A leucine on a helix of the UPF0102 protein E7355_03650, from a Clostridiales bacterium, lay at the centre of this site, where both chains of an antibody Fv met it. Every structure and every effect on binding described here was predicted by computation, not measured.

Target sequence: MSNSPQDVYKKVLGKKGEKAVEKHLKKAGMKILYRNFQTPFGEADLIAEDNDEVVFIEVKTRTTENFGSGAEAVGKTKQQRYYKIAQYYGLQTGVEVNARFDVAEVSADLQINYYKNAF

Starting antibody: VH: EVQLVESGGGLVQPGGSLRLSCVASGLTRRPPMTSWVRQAPGKGLEWVSAIGRFLNITYYSDSVKGRFTISRDSSMNTLYLQMDSLRVEDTAVYFCARDDVDDDPDVLTSPGVINYWGQGTLVTVSS VL: QSVVTQPPSVSAAPGQKVTISCSGGSFESPYSYVSWYQQLPGTAPKLLIYDNSKRPSGIPDRFSGSKSGTSATLDITGLQTGDEADYYCGTLDFDTFGNVFGGGTKLTVL

Backbone model:
């Protein structure tokens, strides 16, 4: 296996996209709690605090081939995975706050479309 | 020191109902996940149900799902187990249990560790 | 749902060492942690070991636990007649988010 130019481009865009989302969240007054939170059900890209809510954020890179938005772009299987991630988070941390699930769509030029309560 | 006291056990016929209560005393620094664990005479421990503080999610073993309802009184430190459609195989001592192990605030514990147990209340389902 | 198994009984003389085993396929997961509980006759269970090998306050170091592969063990050294009890291992089941216990091991001190 070798790293094609397309593979390297996707990796760099992914990292830049995640940094762009983090900047967007901080500008919106949210506090980032965890990055790449690992659970037996998978990884949450970002977990943040927004006032009295714990926010689980799916970061999606938008390409010219992608036409989805918000909850329509996050399939039922991934939504169920996020619900289990949130349950595990609550069991491990013991926090007593509300949860919210957001989607951050990142374009190739690093513009953010942010969907609160996307699912 | 945390104390858990169960009550509401007794003798009931198959198909009957009982409501168990568990009163906790001794405050903890963290919201607990609280649960019911039962032990049939001469048998091992069996988890029955739990309620977590995050999202207020309730959990049930397959053996009781649809027949038992766990709940919590937000104004009191009281956990309930409503048991409907009781069967002979529900005969057991029912323990109230809490999983708030906090020996070291700088060290995370895994979920599902039961540090505090009540004395149990006996439920007998018999004709 | 996870399956966790234990031998039904073990025995050893006072002052000796005993090892109680606990097996579970889910134990291979890095997110799986094993707890051990002691139940003296006629009493409620008591936590002995959590997070595979940690002891809560008040549990002497002659009780120790470990987990490797699909197996977990509880070691008890310097056996005393007061250690005669049922011992349970337990873990969180990721399908139900509830506890799964082994069937229990009766320790007899002869």
């Amino acid at each position: 296996m070798s790293n094609s130019p397309q593979d390297v481009y996707k990796k760099v865009l992914g990292k830049k996209g995640e940094k762009a989302v983090e900047k967007h969240l901080k500008k919106a007054g949210m506090k980032i709690l965890y990055r790449n939170f690992q659970t037996p059900f998978g990884e949450a890209d970002l977990i943040a605090e927004d006032n009295d809510e714990v926010v689980f954020i799916e970061v999606k890179t938008r390409t010219t081939e992608n036409f989805g938005s918000g909850a329509e772009a996050v399939g039922k299987t991934k939504q169920q995975r996020y619900y289990k991630i949130a349950q595990y988070y609550g069991l491990q941390t013991g926090v007593e706050v509300n949860a919210r699930f957001d989607v951050a769509e990142v374009s190739a030029d690093l513009q953010i479309n942010y969907y609160k309560n996307a699912f | 020191e945390v104390q858990l006291v169960e009550s509401g056990g007794g003798l009931v016929q198959p198909g009957g109902s009982l409501r168990l209560s568990c009163v906790a005393s001794g405050l903890t620094r963290r919201p607990p996940m609280t649960s019911w664990v039962r032990q049939a005479p001469g048998k091992g421990l069996e988890w029955v149900s739990a309620i977590g503080r995050f999202l207020n999610i309730t959990y049930y073993s397959d053996s009781v799902k649809g027949r038992f309802t766990i709940s919590r009184d937000s104004s009191m430190n009281t956990l309930y187990l409503q048991m409907d459609s009781l069967r002979v195989e529900d005969t057991a001592v029912y323990f109230c249990a809490r999983d708030d192990v906090d020996d070291d605030p700088d060290v995370l514990t895994s979920p599902g560790v039961i540090n505090y147990w009540g004395q149990g209340t006996l439920v007998t389902v018999s004709s | 749902q996870s399956v966790v198994t234990q031998p039904p009984s073990v025995s050893a003389a006072p002052g000796q060492k005993v090892t109680i085993s606990c097996s579970g396929g889910s134990f291979e997961s890095p997110y799986s942690y094993v707890s051990w509980y002691q139940q003296l006759p006629g009493t409620a269970p008591k936590l002995l070991i959590y997070d595979n090998s940690k002891r809560p306050s008040g549990i002497p170091d002659r009780f120790s636990g470990s987990k490797s592969g699909t197996s977990a063990t509880l070691d008890i050294t310097g056996l005393q007649t007061g250690d005669e009890a049922d011992y349970y291992c337990g873990t969180l089941d990721f399908d139900t988010f509830g506890n799964v216990f082994g069937g229990g091991t009766k320790l007899t001190v002869l």

Numbering runs sequentially along each chain rather than by an antibody scheme. Antibody residues are marked heavy or light, and unmarked residues belong to the target.

That leucine, L91, initially touched heavy M33 in CDR-H1, heavy P111 in CDR-H3 and light F97 in CDR-L3. On one side, CDR-H2 placed heavy F54 in a hydrophobic pocket around A86, G90 and V97, and paired heavy R53 with E96. On the other, light Y31 in CDR-L1 and light F94 in CDR-L3 covered the loop from Q38 to F41. Each mutant was built on and compared with the reference, the best design up to that point.

Heavy P111->L + light F97->Y ranked far worse than the starting antibody. Both original residues had rested against Y88 and L91. Larger side chains may have crowded that helix, but the mutant could not be placed reliably enough to tell.

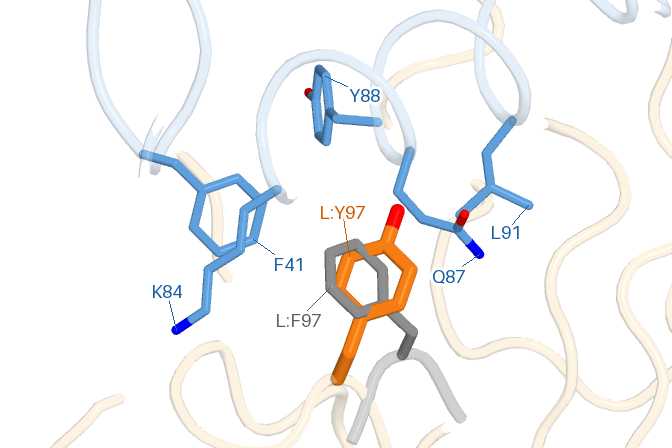
Light F97->Y is shown near F41, Q87, Y88 and L91, with the old side chain gray, the new one orange and target residues blue. Here and below, any dashes link polar atoms that lie close in one sampled model; the discussion ignores those that don't recur across predictions.

Heavy M33->R + light Y31->F ranked better and became the reference. The arginine still lay against L91, and the phenylalanine against Q38, T39 and P40. Heavy Y59 gained packing with Q87 while heavy L55 left A99, small shifts that did not clearly explain the gain.

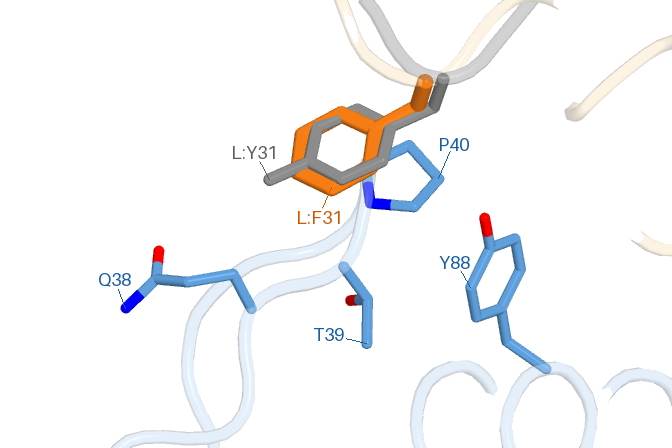
Light Y31->F is shown beside Q38, T39, P40 and Y88.

Heavy G52->L + light F31->Y was predicted to bind more tightly and was carried forward. The CDR-H2 glycine had made no stable contact, whereas leucine reached L91; the restored tyrosine kept the same loop partners. Heavy F54 also gained V54, heavy L55 met N98, and heavy R72 in the framework formed a salt bridge with E96. Fuller packing around CDR-H2 was a plausible cause, although neither replacement was tested alone.

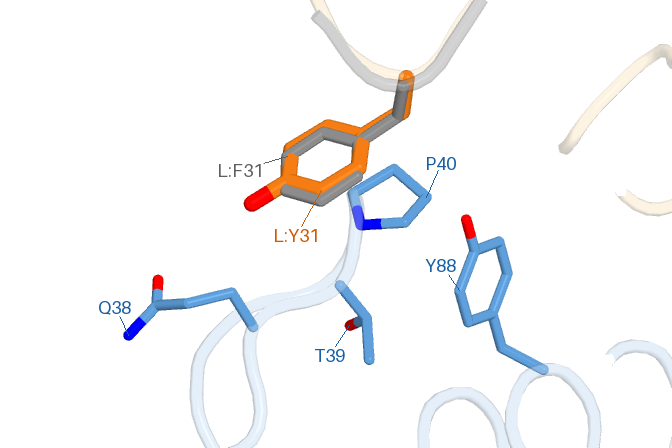
Light F31->Y is shown beside Q38, T39, P40 and Y88.

Light Y31->S + light F97->N was predicted to be very harmful. The tyrosine had covered Q38 to P40, and the phenylalanine had spanned F41, Q87 and L91. No trustworthy arrangement of the complex emerged, perhaps because small polar groups could not replace two broad aromatic surfaces.

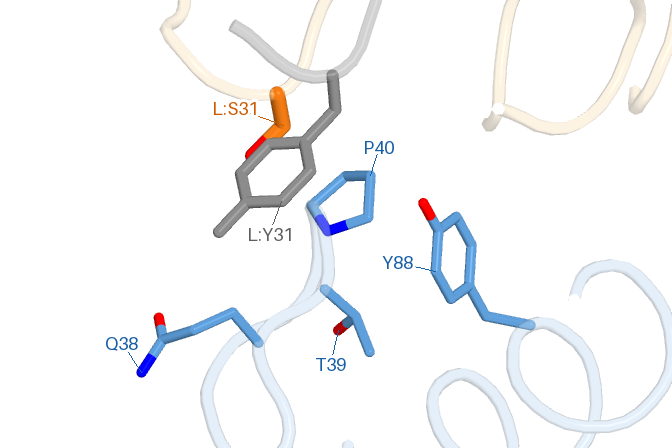
Light Y31->S appears with Q38, T39, P40 and Y88.

Heavy F54->Y + light D95->R ranked worse. The tyrosine kept A86, V97 and A99 and met Q87, but lost V54, G90 and V95, suggesting that its hydroxyl fitted the nonpolar pocket poorly. The salt bridge from heavy R53 to E96 also disappeared. Light position 95, in CDR-L3, only grazed K84 with either charge.

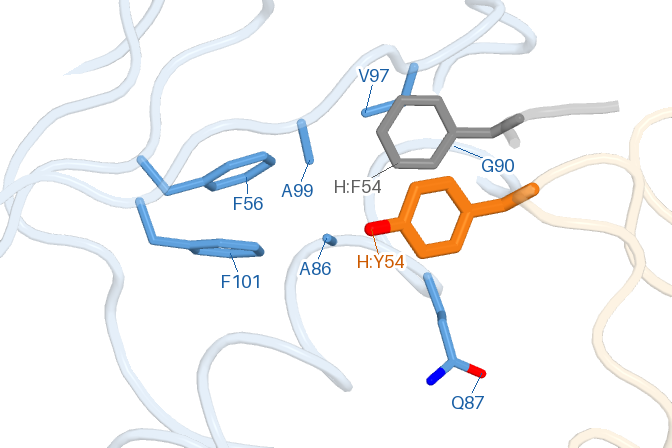
Heavy F54->Y is drawn among A86, Q87, G90, V97 and A99.

With heavy F54->L + heavy L55->Q, the antibody was predicted to bind more weakly. Leucine retained A86, G90 and V97 but fell short of V54, V95 and A99. The neighbouring glutamine stayed on N98 and added a hydrogen bond to the A99 backbone, apparently too little to offset an underfilled pocket.

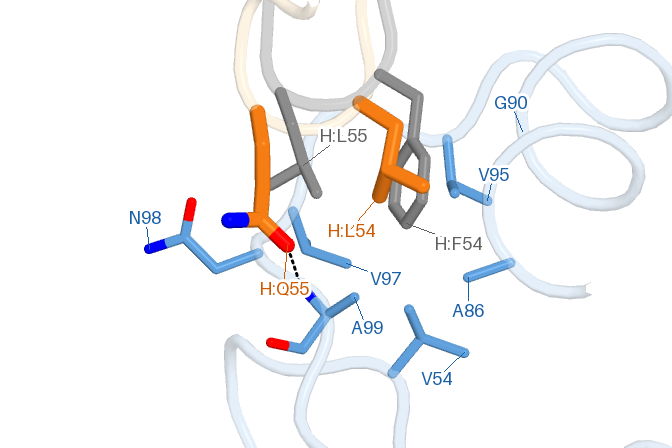
Heavy F54->L + heavy L55->Q is shown with V54, A86, G90, V95, V97, N98 and A99.

Heavy P32->Q + heavy I57->H ranked far worse. In CDR-H1, proline had touched L91; glutamine also reached G90 and G94 and hydrogen-bonded to the backbones of G94 and V95. The CDR-H2 histidine kept Q87 and added a hydrogen bond there. However, heavy R33 and heavy L52 left L91, and heavy F54 left V54, so the new polar contacts may have come at the expense of overall fit.

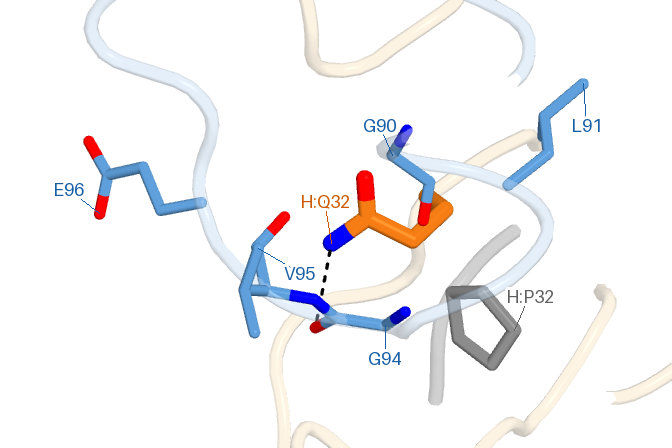
Heavy P32->Q appears beside G90, L91, G94, V95 and E96.

Heavy F54->V + light F97->T was predicted to bind far more weakly. The valine touched only Q87 and V97, while the threonine held L91 but gave up F41 and Q87. Short, branched side chains probably left space unfilled at both sites, despite new contacts from CDR-H1 and CDR-H3.

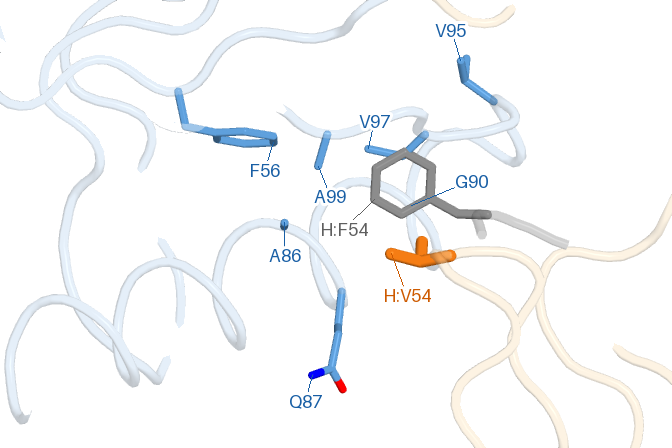
Heavy F54->V is drawn among A86, Q87, G90, V95, V97 and A99.

Heavy L52->I + light F97->Y also ranked far worse. Isoleucine contacted Q87 instead of L91, and heavy F54 lost V54, G90 and V95. The tyrosine preserved its predecessor's packing and hydrogen-bonded to the backbones of K84 and Y88. Both mutants containing this tyrosine had fared badly, which cast suspicion on the hydroxyl without isolating it.

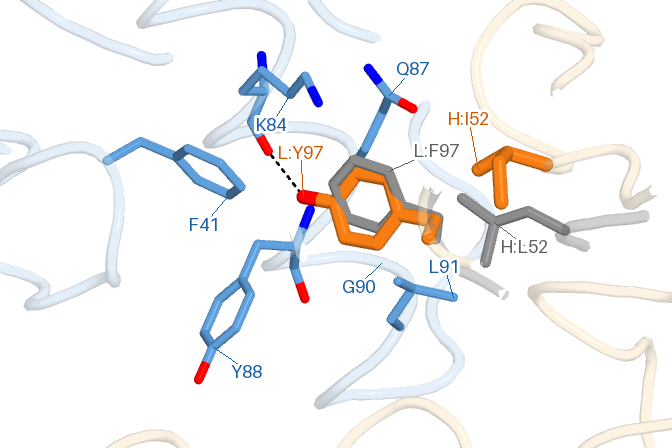
Heavy L52->I + light F97->Y is shown with F41, K84, Q87, Y88, G90 and L91.

Heavy Y59->T + light F94->M was predicted to be harmless but no improvement, so the reference stood. The CDR-H2 threonine lost the tyrosine's packing and hydrogen bond with Q87, which suggested that these were dispensable. Methionine, flexible and nonpolar, covered P40, F41 and Y88 as phenylalanine had.

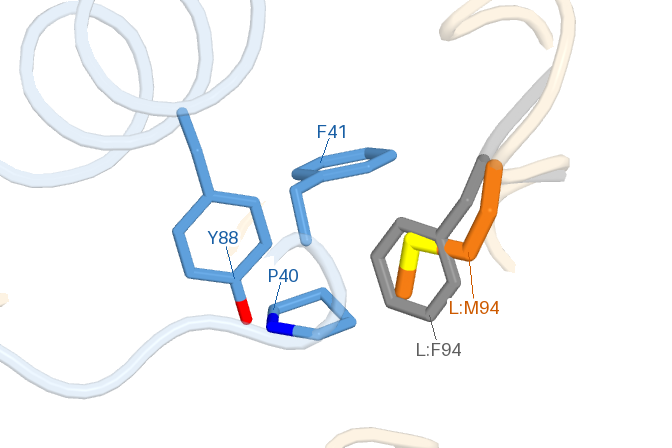
Light F94->M appears next to P40, F41 and Y88.

For heavy F54->G + light Y31->I, the prediction was much weaker binding. Lacking a side chain, glycine merely brushed E96 and V97, and the isoleucine kept T39 and P40 but lost Q38. Heavy L55 picked up Q87 and V97, seemingly a poor substitute for a ring in the pocket.

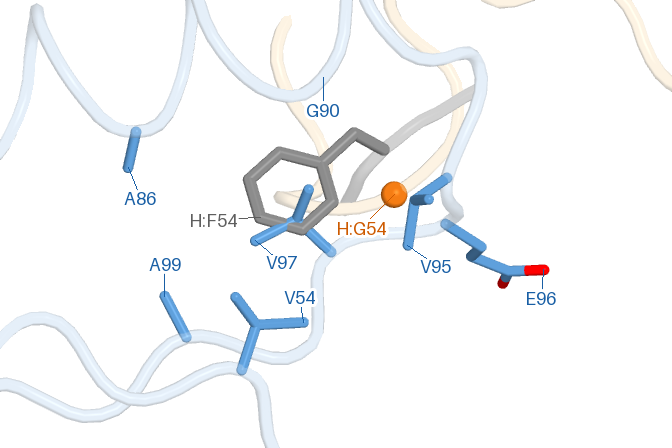
Heavy F54->G is drawn among V54, A86, G90, V95, E96, V97 and A99.

Heavy R53->S + light Y31->F ranked level with the reference and was not kept. Serine still touched E96 but could not form the salt bridge, and heavy R30 came into contact with that glutamate. Phenylalanine again covered Q38 to P40, implying that the tyrosine hydroxyl mattered little there.

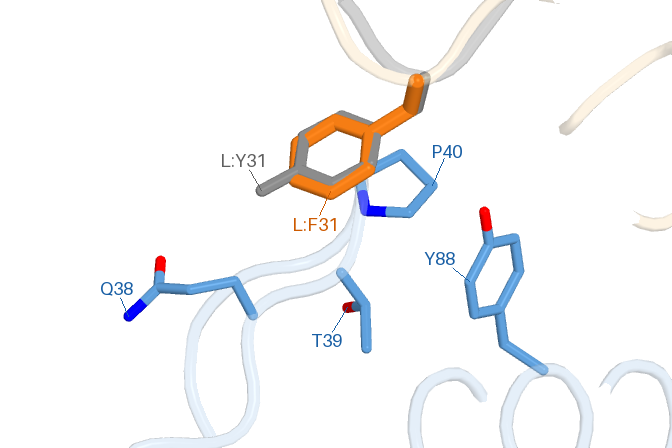
Light Y31->F is drawn with Q38, T39, P40 and Y88.

Heavy R53->E + light F94->V ranked about the same, leaving the reference in place. The glutamate hardly met V95 or E96, and the salt bridges from heavy positions 53 and 72 both vanished. A new backbone hydrogen bond from heavy R30 to E96 may have compensated, or the ion pairs may have been worth little. Valine lost Y88 but retained P40 and F41.

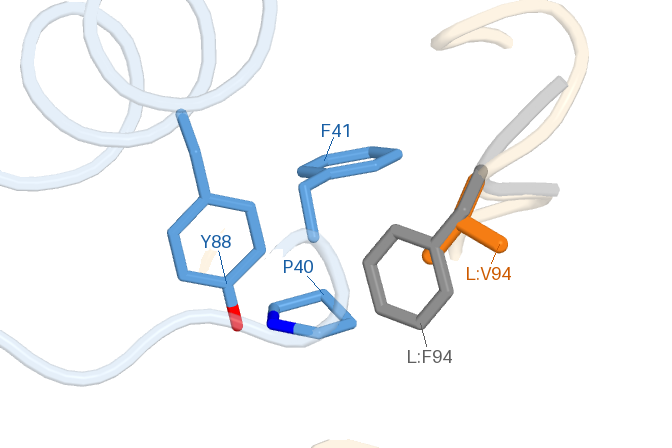
Light F94->V appears next to P40, F41 and Y88.

Heavy P32->A + heavy T109->S was predicted to be helpful and became the reference. Alanine preserved the contact with L91. In CDR-H3, threonine had only skimmed Q92, whereas serine made hydrogen bonds to it, including a backbone-to-backbone bond. Heavy L108 gained F37, while light F94 lost Y88. The smaller residues may have let the loops settle closer, though their contributions could not be separated.

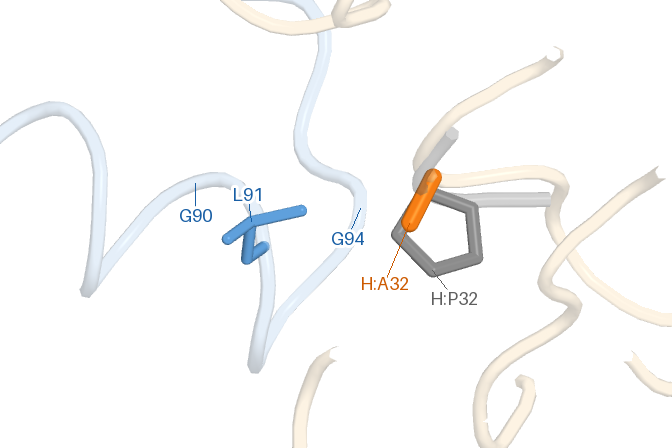
Heavy P32->A is shown beside G90, L91 and G94.

Heavy A32->F + heavy R53->Y ranked far worse. The phenylalanine lay on Q92, T93 and G94 instead of L91, as though too bulky for alanine's place. The tyrosine still touched E96 but lost the arginine's salt bridge and its hydrogen bond to the G94 backbone. Since heavy position 53 had tolerated serine and glutamate, added bulk seemed a likelier cause than lost charge.

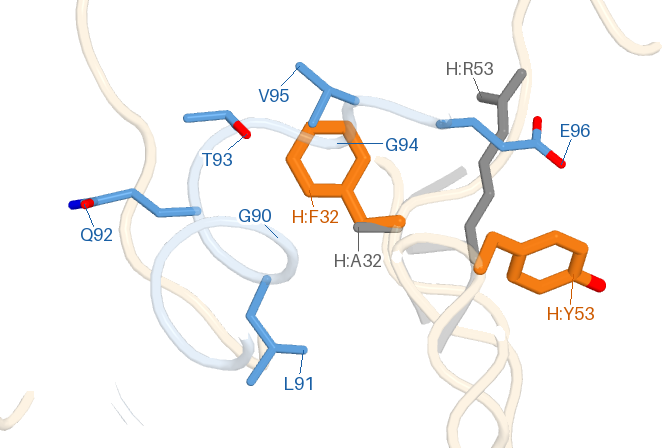
Heavy A32->F + heavy R53->Y is shown along the target stretch from G90 to E96.

Heavy T58->K + light P30->R was predicted to be harmless, with no gain to carry forward. Neither residue at heavy position 58, in CDR-H2, engaged the target steadily. In CDR-L1, arginine barely reached Q38 where proline had made no lasting contact, consistent with both positions lying at the margin.

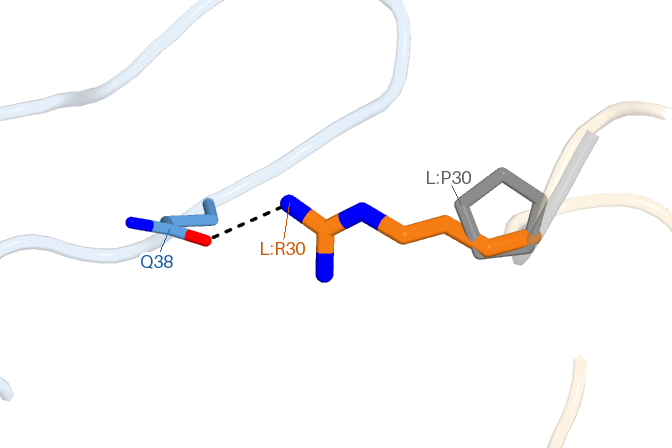
Light P30->R is drawn near Q38.

The best design overall carried heavy P32->A + heavy M33->R + heavy G52->L + heavy T109->S, with the light chain back at its original sequence. It ranked far better than the starting antibody, and its interface was predicted with confidence.

Final antibody: VH: EVQLVESGGGLVQPGGSLRLSCVASGLTRRPARTSWVRQAPGKGLEWVSAILRFLNITYYSDSVKGRFTISRDSSMNTLYLQMDSLRVEDTAVYFCARDDVDDDPDVLSSPGVINYWGQGTLVTVSS VL: QSVVTQPPSVSAAPGQKVTISCSGGSFESPYSYVSWYQQLPGTAPKLLIYDNSKRPSGIPDRFSGSKSGTSATLDITGLQTGDEADYYCGTLDFDTFGNVFGGGTKLTVL

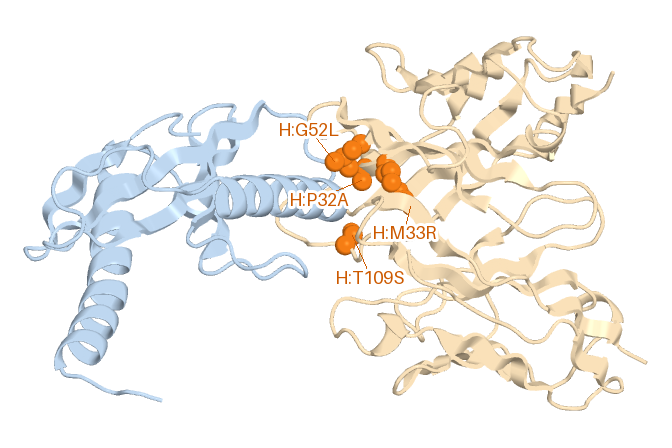
The whole final complex is shown with the target pale blue, the antibody pale orange and side chains that differ from the start as orange spheres.

Taken together, the predictions favored a largely nonpolar interface anchored by two phenylalanines: heavy F54 in the pocket lined by V54, A86, G90, V95, V97 and A99, and light F97 against F41 and Q87. Around L91 they favored a small residue at heavy 32, a long side chain at heavy 33, leucine at heavy 52 and the original proline at heavy 111, with serine at heavy 109 bonding to Q92. The loop from Q38 to F41 suited tyrosine or phenylalanine at light 31 and accepted several hydrophobic residues at light 94. The salt bridge at heavy 53 and the hydrogen bond at heavy 59 appeared optional.

Because replacements came in pairs, these assignments remained inferences. The clearest things to avoid, according to the predictions, were shrinking either anchoring phenylalanine or giving it a hydroxyl, putting a large side chain at heavy 32, and trading close hydrophobic packing for extra hydrogen bonds.